# Minibinder variants against Plasmodium knowlesi alpha-tubulin N-acetyltransferase

The target was alpha-tubulin N-acetyltransferase from Plasmodium knowlesi.

Target sequence: MNIPPEKMHNLEIKKHSRVDLLLLRSSDFHSFRKLQRDVDEMGLLSSTEQHLSGILTTLDNITDQDNTLYCLTQEGELIGMLKIGTKRLYLYNGKDLHCRSCACLLDFYIQRNFRKRGLGLELFNFMLKDKAISPSRLCYDNPSYKLQSFLKKHFSPCALIKQPNNFVIFAEYFGEPEMGPFGQ

Starting binder: LSKAEREEIERRKRKIERQIAKIERQLAEIRKEAAGGEDEEIARRRDERMQELARLKNEYDDLEERQ

Modelled complex:
Amino acid sequence: MNIPPEKMHNLEIKKHSRVDLLLLRSSDFHSFRKLQRDVDEMGLLSSTEQHLSGILTTLDNITDQDNTLYCLTQEGELIGMLKIGTKRLYLYNGKDLHCRSCACLLDFYIQRNFRKRGLGLELFNFMLKDKAISPSRLCYDNPSYKLQSFLKKHFSPCALIKQPNNFVIFAEYFGEPEMGPFGQ
Amino acid sequence: LSKAEREEIERRKRKIERQIAKIERQLAEIRKEAAGGEDEEIARRRDERMQELARLKNEYDDLEERQ
Repeated sequence: MNIPPEKMHNLEIKKHSRVDLLLLRSSDFHSFRKLQRDVDEMGLLSSTEQHLSGILTTLDNITDQDNTLYCLTQEGELIGMLKIGTKRLYLYNGKDLHCRSCACLLDFYIQRNFRKRGLGLELFNFMLKDKAISPSRLCYDNPSYKLQSFLKKHFSPCALIKQPNNFVIFAEYFGEPEMGPFGQ
Repeated sequence: LSKAEREEIERRKRKIERQIAKIERQLAEIRKEAAGGEDEEIARRRDERMQELARLKNEYDDLEERQ
């Protein structure tokens, strides 16, 4: 057997923007509260695994910070999530500081039992297609070693470059014309 | 935000402003040094200050967003 059966059943990726969550809260509060509990629990797992003193992701902070959350579910159960947003950052290219509105990967987590099955790549690729952005146009907020290895494996032979405030970018970040965080 | 929280943010912003001013003066001195011929040590010192400048500016902007 070359493909685990459970990997092929009822996988879905759902996008939740600020507008999506506000509408869900007003139109179906029970579903909103279930999503909130599921996301907040996974946010705790993510931050705990990264050894952080605070929780990076709650459903409230998606709305408060106008971020986008991508949720991967299997048979209705949340098994992974990816948070993206915009931050104004000063980046250093070795010569000058560049202040710009940057698309940022802010949190990325797959439950341990579902790793090494290509699901992280599927979730990441879903986000790239939805935002119409390449991985080399993102700033990665304090990425774990696992995430850095994932990026090197799947998206670039180019080096990852550390930036101030624990951001990381691909070396070719500065080689692209500035168009705003999401091709604006 | 509470009044106490706003006052703390303002104190941190003022401290960062002073740190930025100091770093900018150091960078101006390094630029003058480099006019006489830049070497790897001058470049290393400039890079260190530029990175710290970015760090401070980003921290300042984060504090502004909290207000």

All structures and changes in binding described here were computed, and none was measured.

## The patch around target Pro164

The first design made the binder replacements Q51M and A54G. In helix 2, Gln51 had rested on target Tyr92, and Ala54 on target Tyr90, Leu97 and Pro164. The pair was predicted to boost binding and gave the new parent sequence. Met51 kept the tyrosine contact and reached target Lys162, Gln163 and Pro164, while Gly54 only grazed the surface. Methionine's wider packing may have helped, but neither replacement was tested alone.

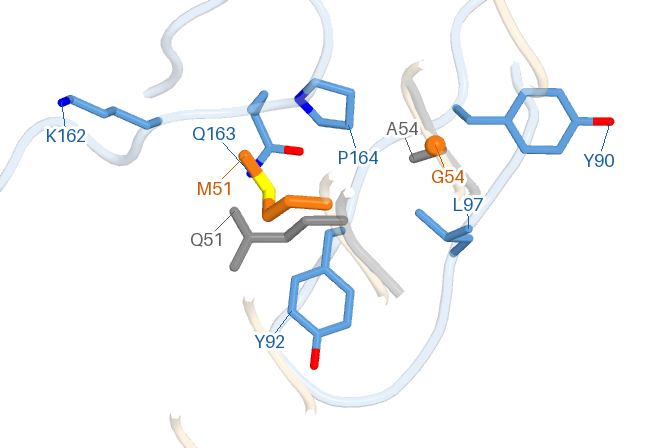
Q51M and A54G near target Tyr92, Leu97 and Pro164, with old side chains gray, new ones orange and target residues blue. Throughout, dashed lines are the polar contacts of just the one model drawn; the text goes by what most predictions agree on, which may be fewer bonds.

## The strand from target Arg88 to Tyr92

Q19E and A21T altered helix 1, off the interface, while D61N replaced an aspartate salt-bridged to target Arg88. Slightly superior by the score, this design became the parent sequence. Asn61 merely brushed target Arg88, Tyr90 and Cys99. The salt bridge appeared dispensable, though the contacts did not explain the gain.

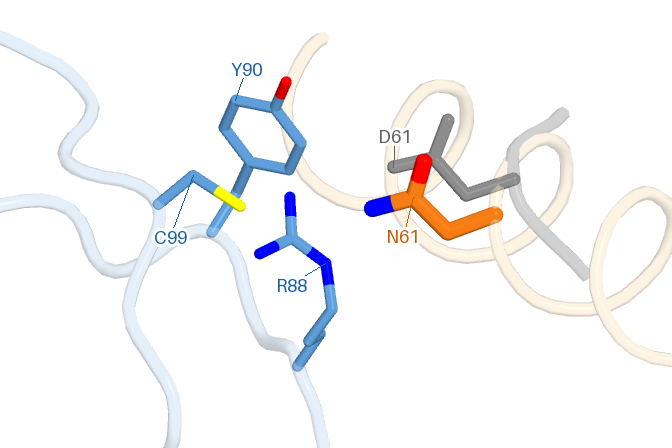
D61N beside target Arg88, Tyr90 and Cys99.

Next came M50Y, N58M and E65W. Met50 had lain against target Tyr92, Asp96 and Leu97, and Glu65 had skimmed target Arg88. Asn58 had nestled among target Leu89, Tyr90 and Asn165, hydrogen-bonding to the tyrosine's backbone and to the asparagine. The design was far inferior by the score and was dropped. The binder sat differently: Tyr50 had no lasting contact, Met58 made a backbone hydrogen bond with target Asn165, and Trp65 met target Leu56, Asp141 and Phe167. Losing Asn58's amide may have released the original pose.

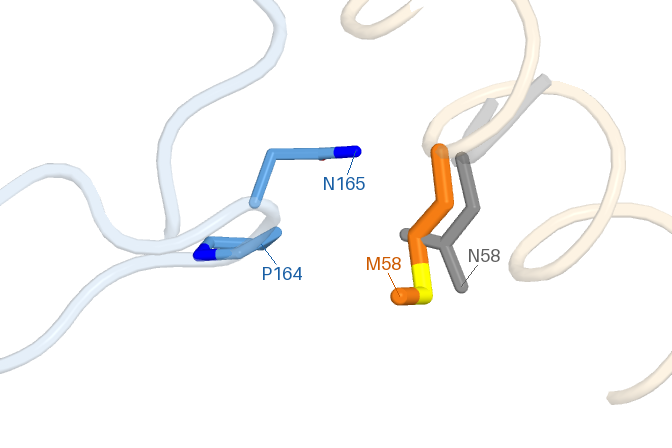
N58M near target Pro164 and Asn165, with the parent binder superimposed.

M51Q and G54A restored two starting residues. Met51 had spanned target Tyr92 and Lys162 through Pro164, whereas Gly54 had made little contact. Predicted binding was essentially unchanged, and the parent sequence stayed. Gln51 touched only target Tyr92, Ala54 met target Leu97 and Pro164, and polar contacts formed elsewhere with target Lys87, Arg88 and Asn165. These may have compensated; the Met51 and Gly54 pair held no clear advantage in this background.

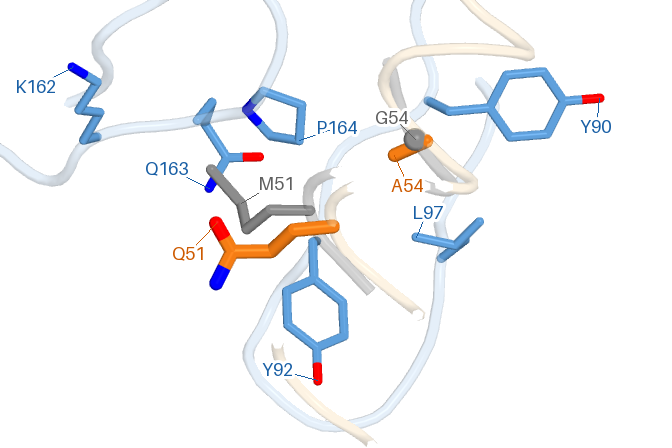
M51Q and G54A near target Tyr92, Leu97 and Pro164.

L53F, R55H and N58F replaced the leucine on target Leu97, the arginine on target Asn165 and the asparagine bonded to target Tyr90. Together they were predicted to diminish binding greatly and were discarded. The binder could not be placed reliably, so the contacts offered no explanation.

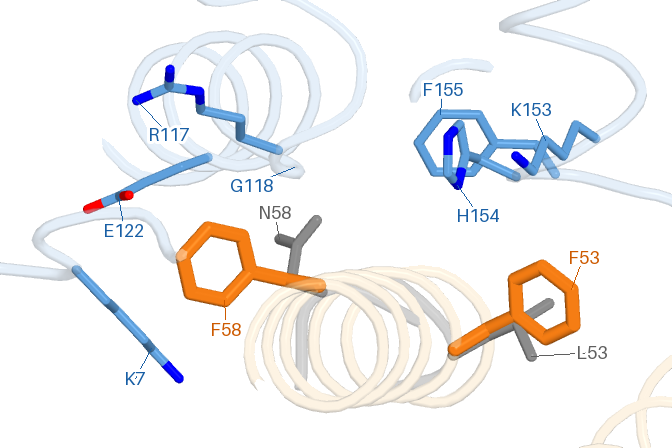
N58F and L53F with target Arg117, His154 and Phe155, and the parent binder superimposed.

I23V changed a helix 1 residue away from the target, and N61L one with only glancing contact around target Arg88. A slight boost in binding was predicted, and both entered the parent sequence. Leu61 settled against target Arg88 and Tyr90. Leucine plausibly suited the arginine's hydrocarbon stem and the aromatic ring, although Val23 could have contributed indirectly.

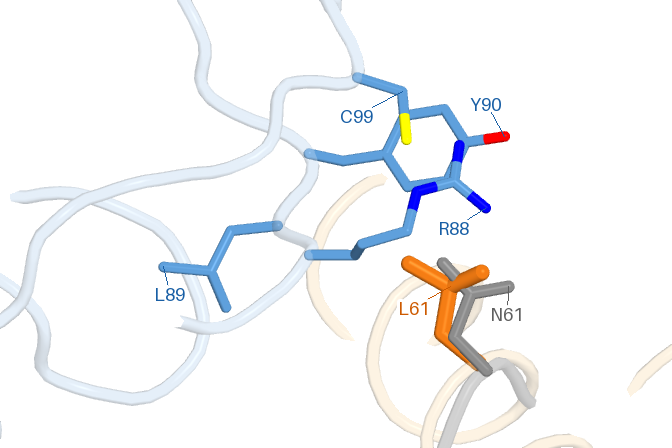
N61L beside target Arg88 and Tyr90.

The following design combined M51V, N58T and D62Q. Met51 had covered target Tyr92, Gln163 and Pro164, Asn58 had held its hydrogen bonds, and Asp62 had grazed target Lys87. It was inferior by the score and was not kept. Val51 reached only target Pro164, and Gln62 had no stable partner. Thr58 still bonded to the backbone of target Tyr90 but no longer to target Asn165, and Leu61 slipped off the tyrosine. The shorter, branched side chains probably covered the surface less well.

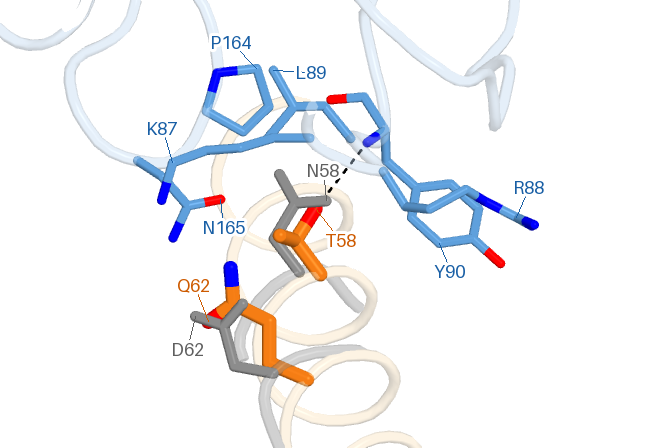
N58T and D62Q near target Lys87, Tyr90 and Asn165.

R46L replaced an arginine skirting target Tyr92 and Gly94, and L61Q the leucine on target Arg88 and Tyr90. The parent sequence stood, as the pair was predicted to diminish binding slightly. Leu46 made no persistent contact. Gln61 lay on target Arg88 and hydrogen-bonded to its backbone but left the tyrosine, suggesting that the new bond did not repay the lost packing.

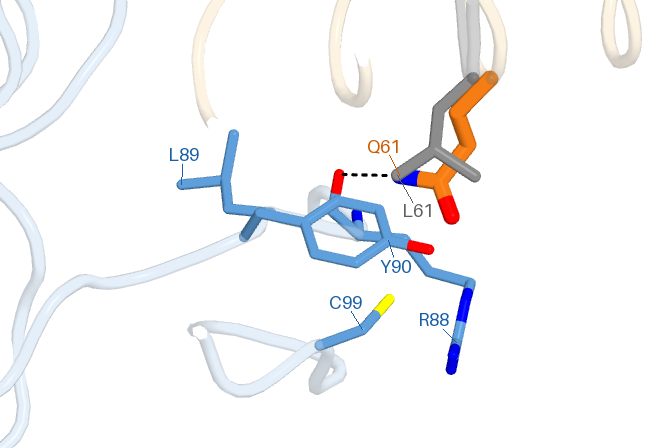
L61Q beside target Arg88 and Tyr90.

## The surface between target Leu97 and Asn165

M50V shortened the residue on target Tyr92, Asp96 and Leu97, while R55H changed the one on target Asn165. The design was about level by the score and was not adopted. Val50 retained target Tyr92 and Leu97, and both His55 and Glu59 hydrogen-bonded to target Asn165. Either a smaller nonpolar side chain sufficed or the new bonds offset its cost.

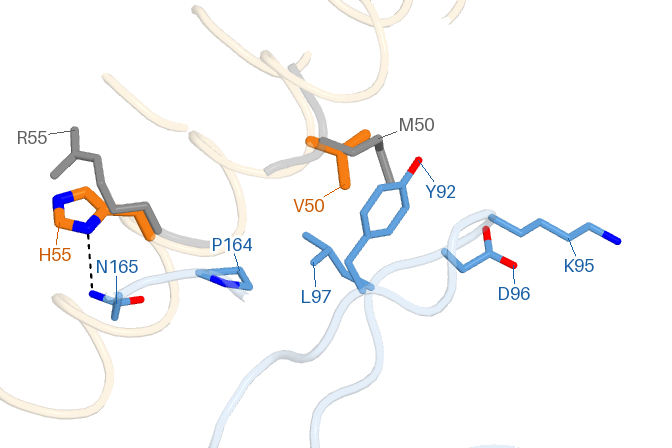
M50V and R55H near target Tyr92, Leu97 and Asn165.

K57Y and N58V altered neighbors at target Tyr90, where Lys57 had packed and Asn58 had bonded to the backbone. Predicted binding was sharply diminished, and neither was retained. Tyr57 added a contact with target Leu97, and Val58 kept the asparagine's packing partners without its hydrogen bonds. Since packing survived, the missing bonds were the likelier cause: covering a polar backbone group without pairing it is usually costly.

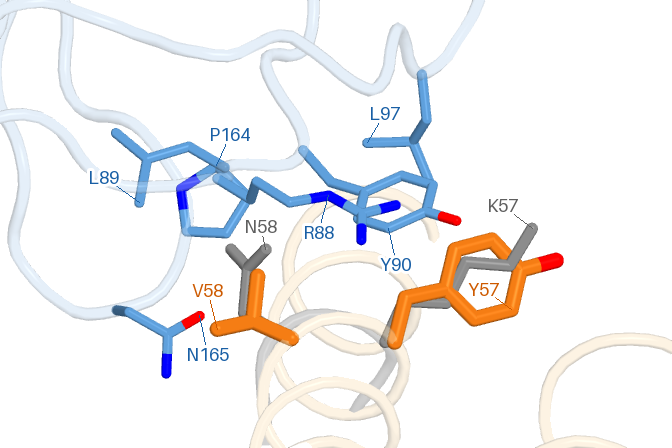
N58V and K57Y near target Tyr90, Leu97 and Asn165.

M50F and N58F put rings where methionine had met target Tyr92, Asp96 and Leu97 and asparagine had linked target Tyr90 and Asn165. Far inferior by the score, the design was set aside. Phe50 kept those partners and added target Lys95, but Phe58 touched only target Asn165, and Met51 and Arg55 each lost packing. A bulky ring unable to replace the amide's bonds seemed the more probable liability.

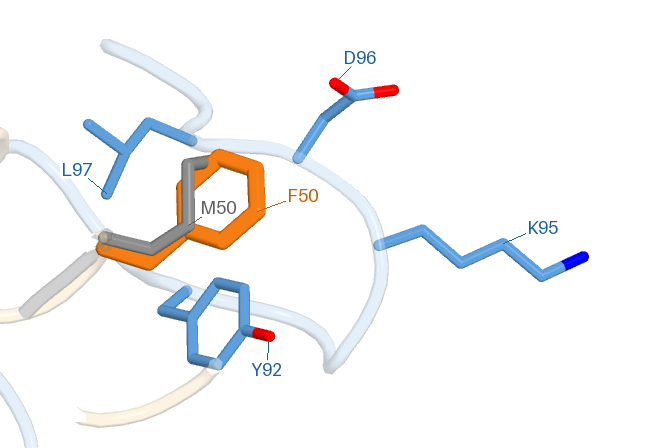
M50F among target Tyr92, Lys95, Asp96 and Leu97.

D47M, M50Y and R55T followed. Asp47 had hydrogen-bonded to target Tyr92, Met50 had packed on that same residue, and Arg55 had leaned on target Asn165. The replacements were predicted to diminish binding and went no further. Met47 touched the tyrosine without bonding, Tyr50 kept methionine's partners, and Thr55 bonded to the backbone of target Asn165. New packing also appeared on target Phe182. The lost aspartate bond or Tyr50's bulk might have outweighed these additions.

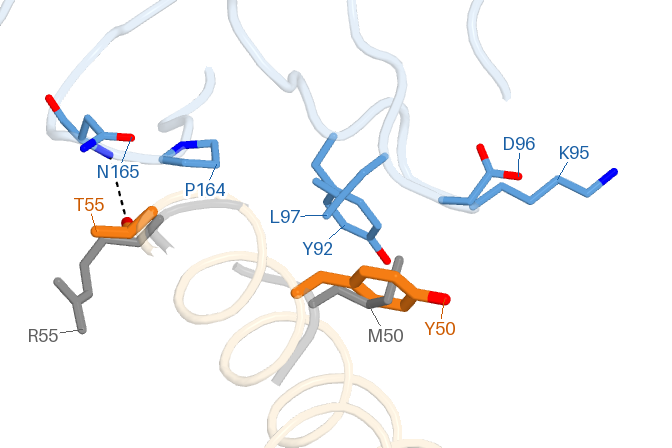
M50Y and R55T near target Tyr92, Leu97 and Asn165.

## Target Tyr92 and the binder's periphery

V23T and R25K, at noncontacting sites in helix 1, accompanied D47H at the aspartate bonded to target Tyr92. Predicted binding hardly moved, leaving the parent sequence in place. His47 packed on the tyrosine while Arg46 supplied a hydrogen bond to it, possibly standing in for the aspartate.

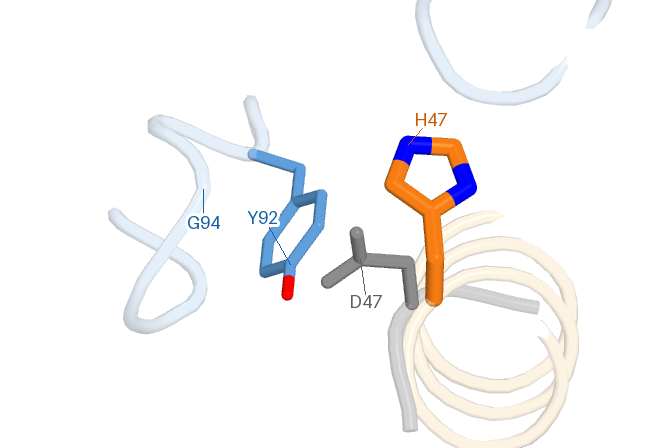
D47H beside target Tyr92 and Gly94.

E7R in helix 1, E40A in helix 2 and Q67L at the tail all replaced residues without lasting target contact. The design was comparable by the score and was not carried forward. The new side chains also stayed clear of the target, which probably explained the indifference.

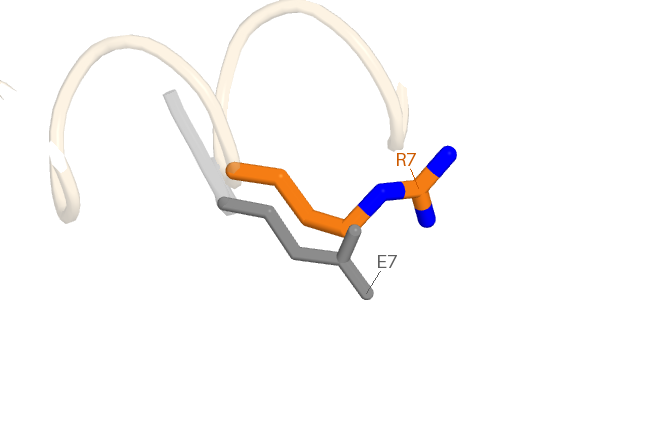
E7R, with no target residue near enough to draw.

## The face spanning target Tyr90 and Pro164

K57I and N58I removed the lysine resting on target Tyr90 and the asparagine bonded to its backbone. They were predicted to diminish binding severely, so the parent sequence remained. No dependable pose emerged. Contacts could not be interpreted, though the result resembled other losses of Asn58.

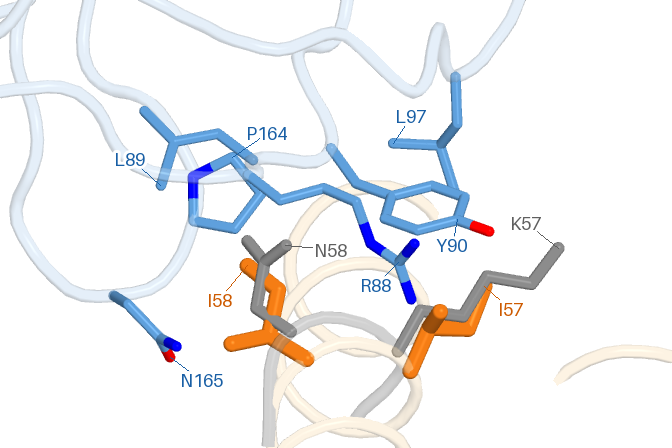
N58I and K57I with target Tyr90, Leu97 and Asn165.

D47H, M51Q and L61N ran along helix 2. Asp47 had bonded to target Tyr92, Met51 had stretched from there to target Pro164, and Leu61 had covered target Arg88 and Tyr90. By the score this design was far inferior, and it was dropped. His47 lost the bond, Gln51 left the tyrosine and bonded to the backbone of target Lys162, and Asn61 scarcely engaged. Asn58 also lost target Leu89. Each exchange had mattered little in other combinations, so loosening several sites at once may have compounded the cost.

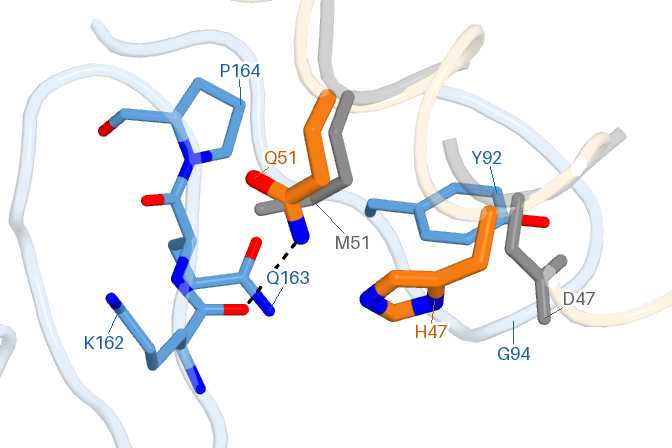
M51Q and D47H near target Tyr92, Lys162 and Pro164.

R46H and N58Y replaced the arginine grazing target Tyr92 and the asparagine linking target Tyr90 and Asn165. Diminished binding was predicted, and the parent sequence was kept. His46 hydrogen-bonded to target Tyr92, but Tyr58 only rested on target Asn165, and Met51 and Arg55 lost packing. Again, a ring seemed a poor substitute for the small amide.

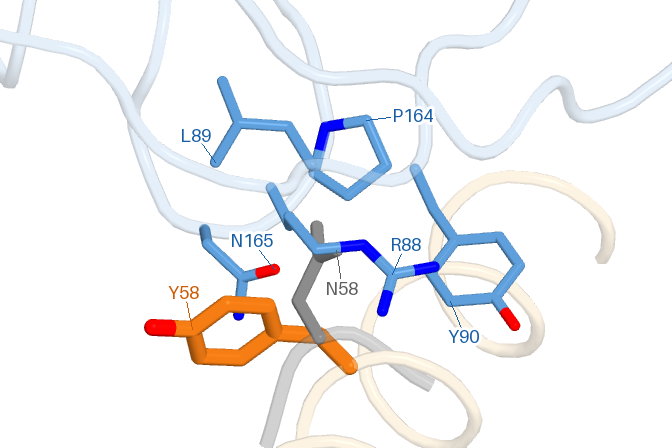
N58Y near target Leu89, Tyr90 and Asn165.

E7R, away from the interface, was joined by D47H and M51W, both at residues touching target Tyr92. The design was neither superior nor inferior by the score and was not adopted. His47 kept the hydrogen bond, and Trp51 covered target Tyr92 and Lys162 through Pro164. Asp62 and Glu65 formed salt bridges with target Lys87. These gains perhaps balanced the loss of Asn58's contact with target Leu89 and its bond to target Asn165; its bond to target Tyr90 survived.

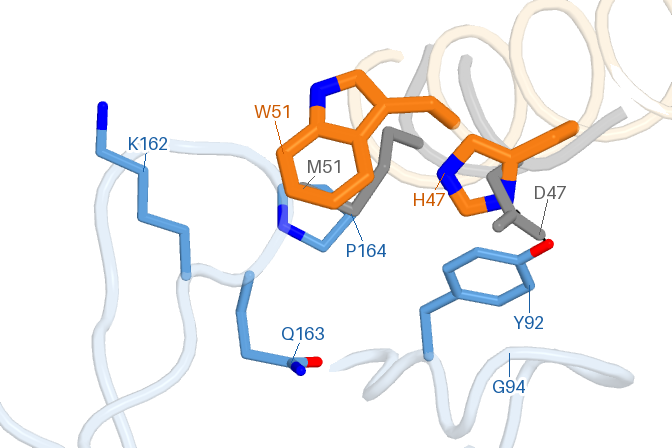
M51W and D47H near target Tyr92, Gln163 and Pro164.

## The whole interface

The best design came from the I23V and N61L step and differed from the start by Q19E, A21T, I23V, Q51M, A54G and D61L. It was far superior to the start by the score, with a confidently predicted interface.

Final binder: LSKAEREEIERRKRKIEREITKVERQLAEIRKEAAGGEDEEIARRRDERMMELGRLKNEYLDLEERQ

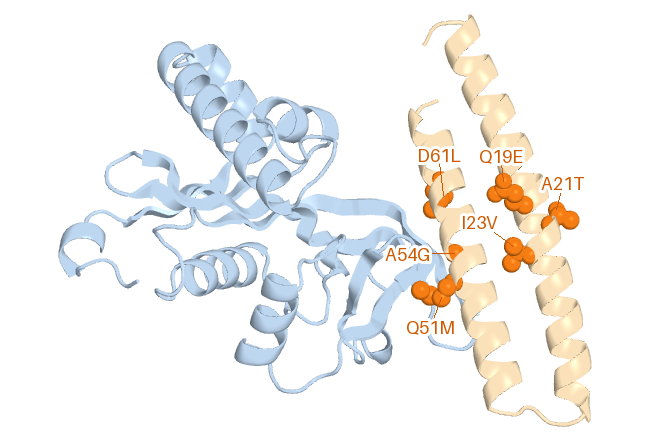
The final complex, with the target pale blue, the binder pale orange and side chains that differ from the start as orange spheres.

The predictions favored helix 2 lying across the target's Arg88 to Tyr92 strand, Leu97 and Gln163 to Asn165. The clearest preference was for binder Asn58, a small amide bonding to the backbone of target Tyr90 and to target Asn165. Every design replacing it was inferior, although each carried other replacements too.

Around it, the predictions favored nonpolar packing: Met50 and Leu53 on target Leu97, a long side chain such as Met51 between target Tyr92 and Pro164, and, modestly, Leu61 on target Arg88 and Tyr90. Asp47 gave target Tyr92 a hydrogen-bond partner, while Arg55 and Lys57 rested on target Asn165 and Tyr90, respectively. Binder His47, Val50, Trp51 and His55 were tolerated in particular combinations, and noncontacting sites mattered little. The predictions argued against aromatic, nonpolar or branched residues at position 58, and against weakening positions 47, 51 and 61 together.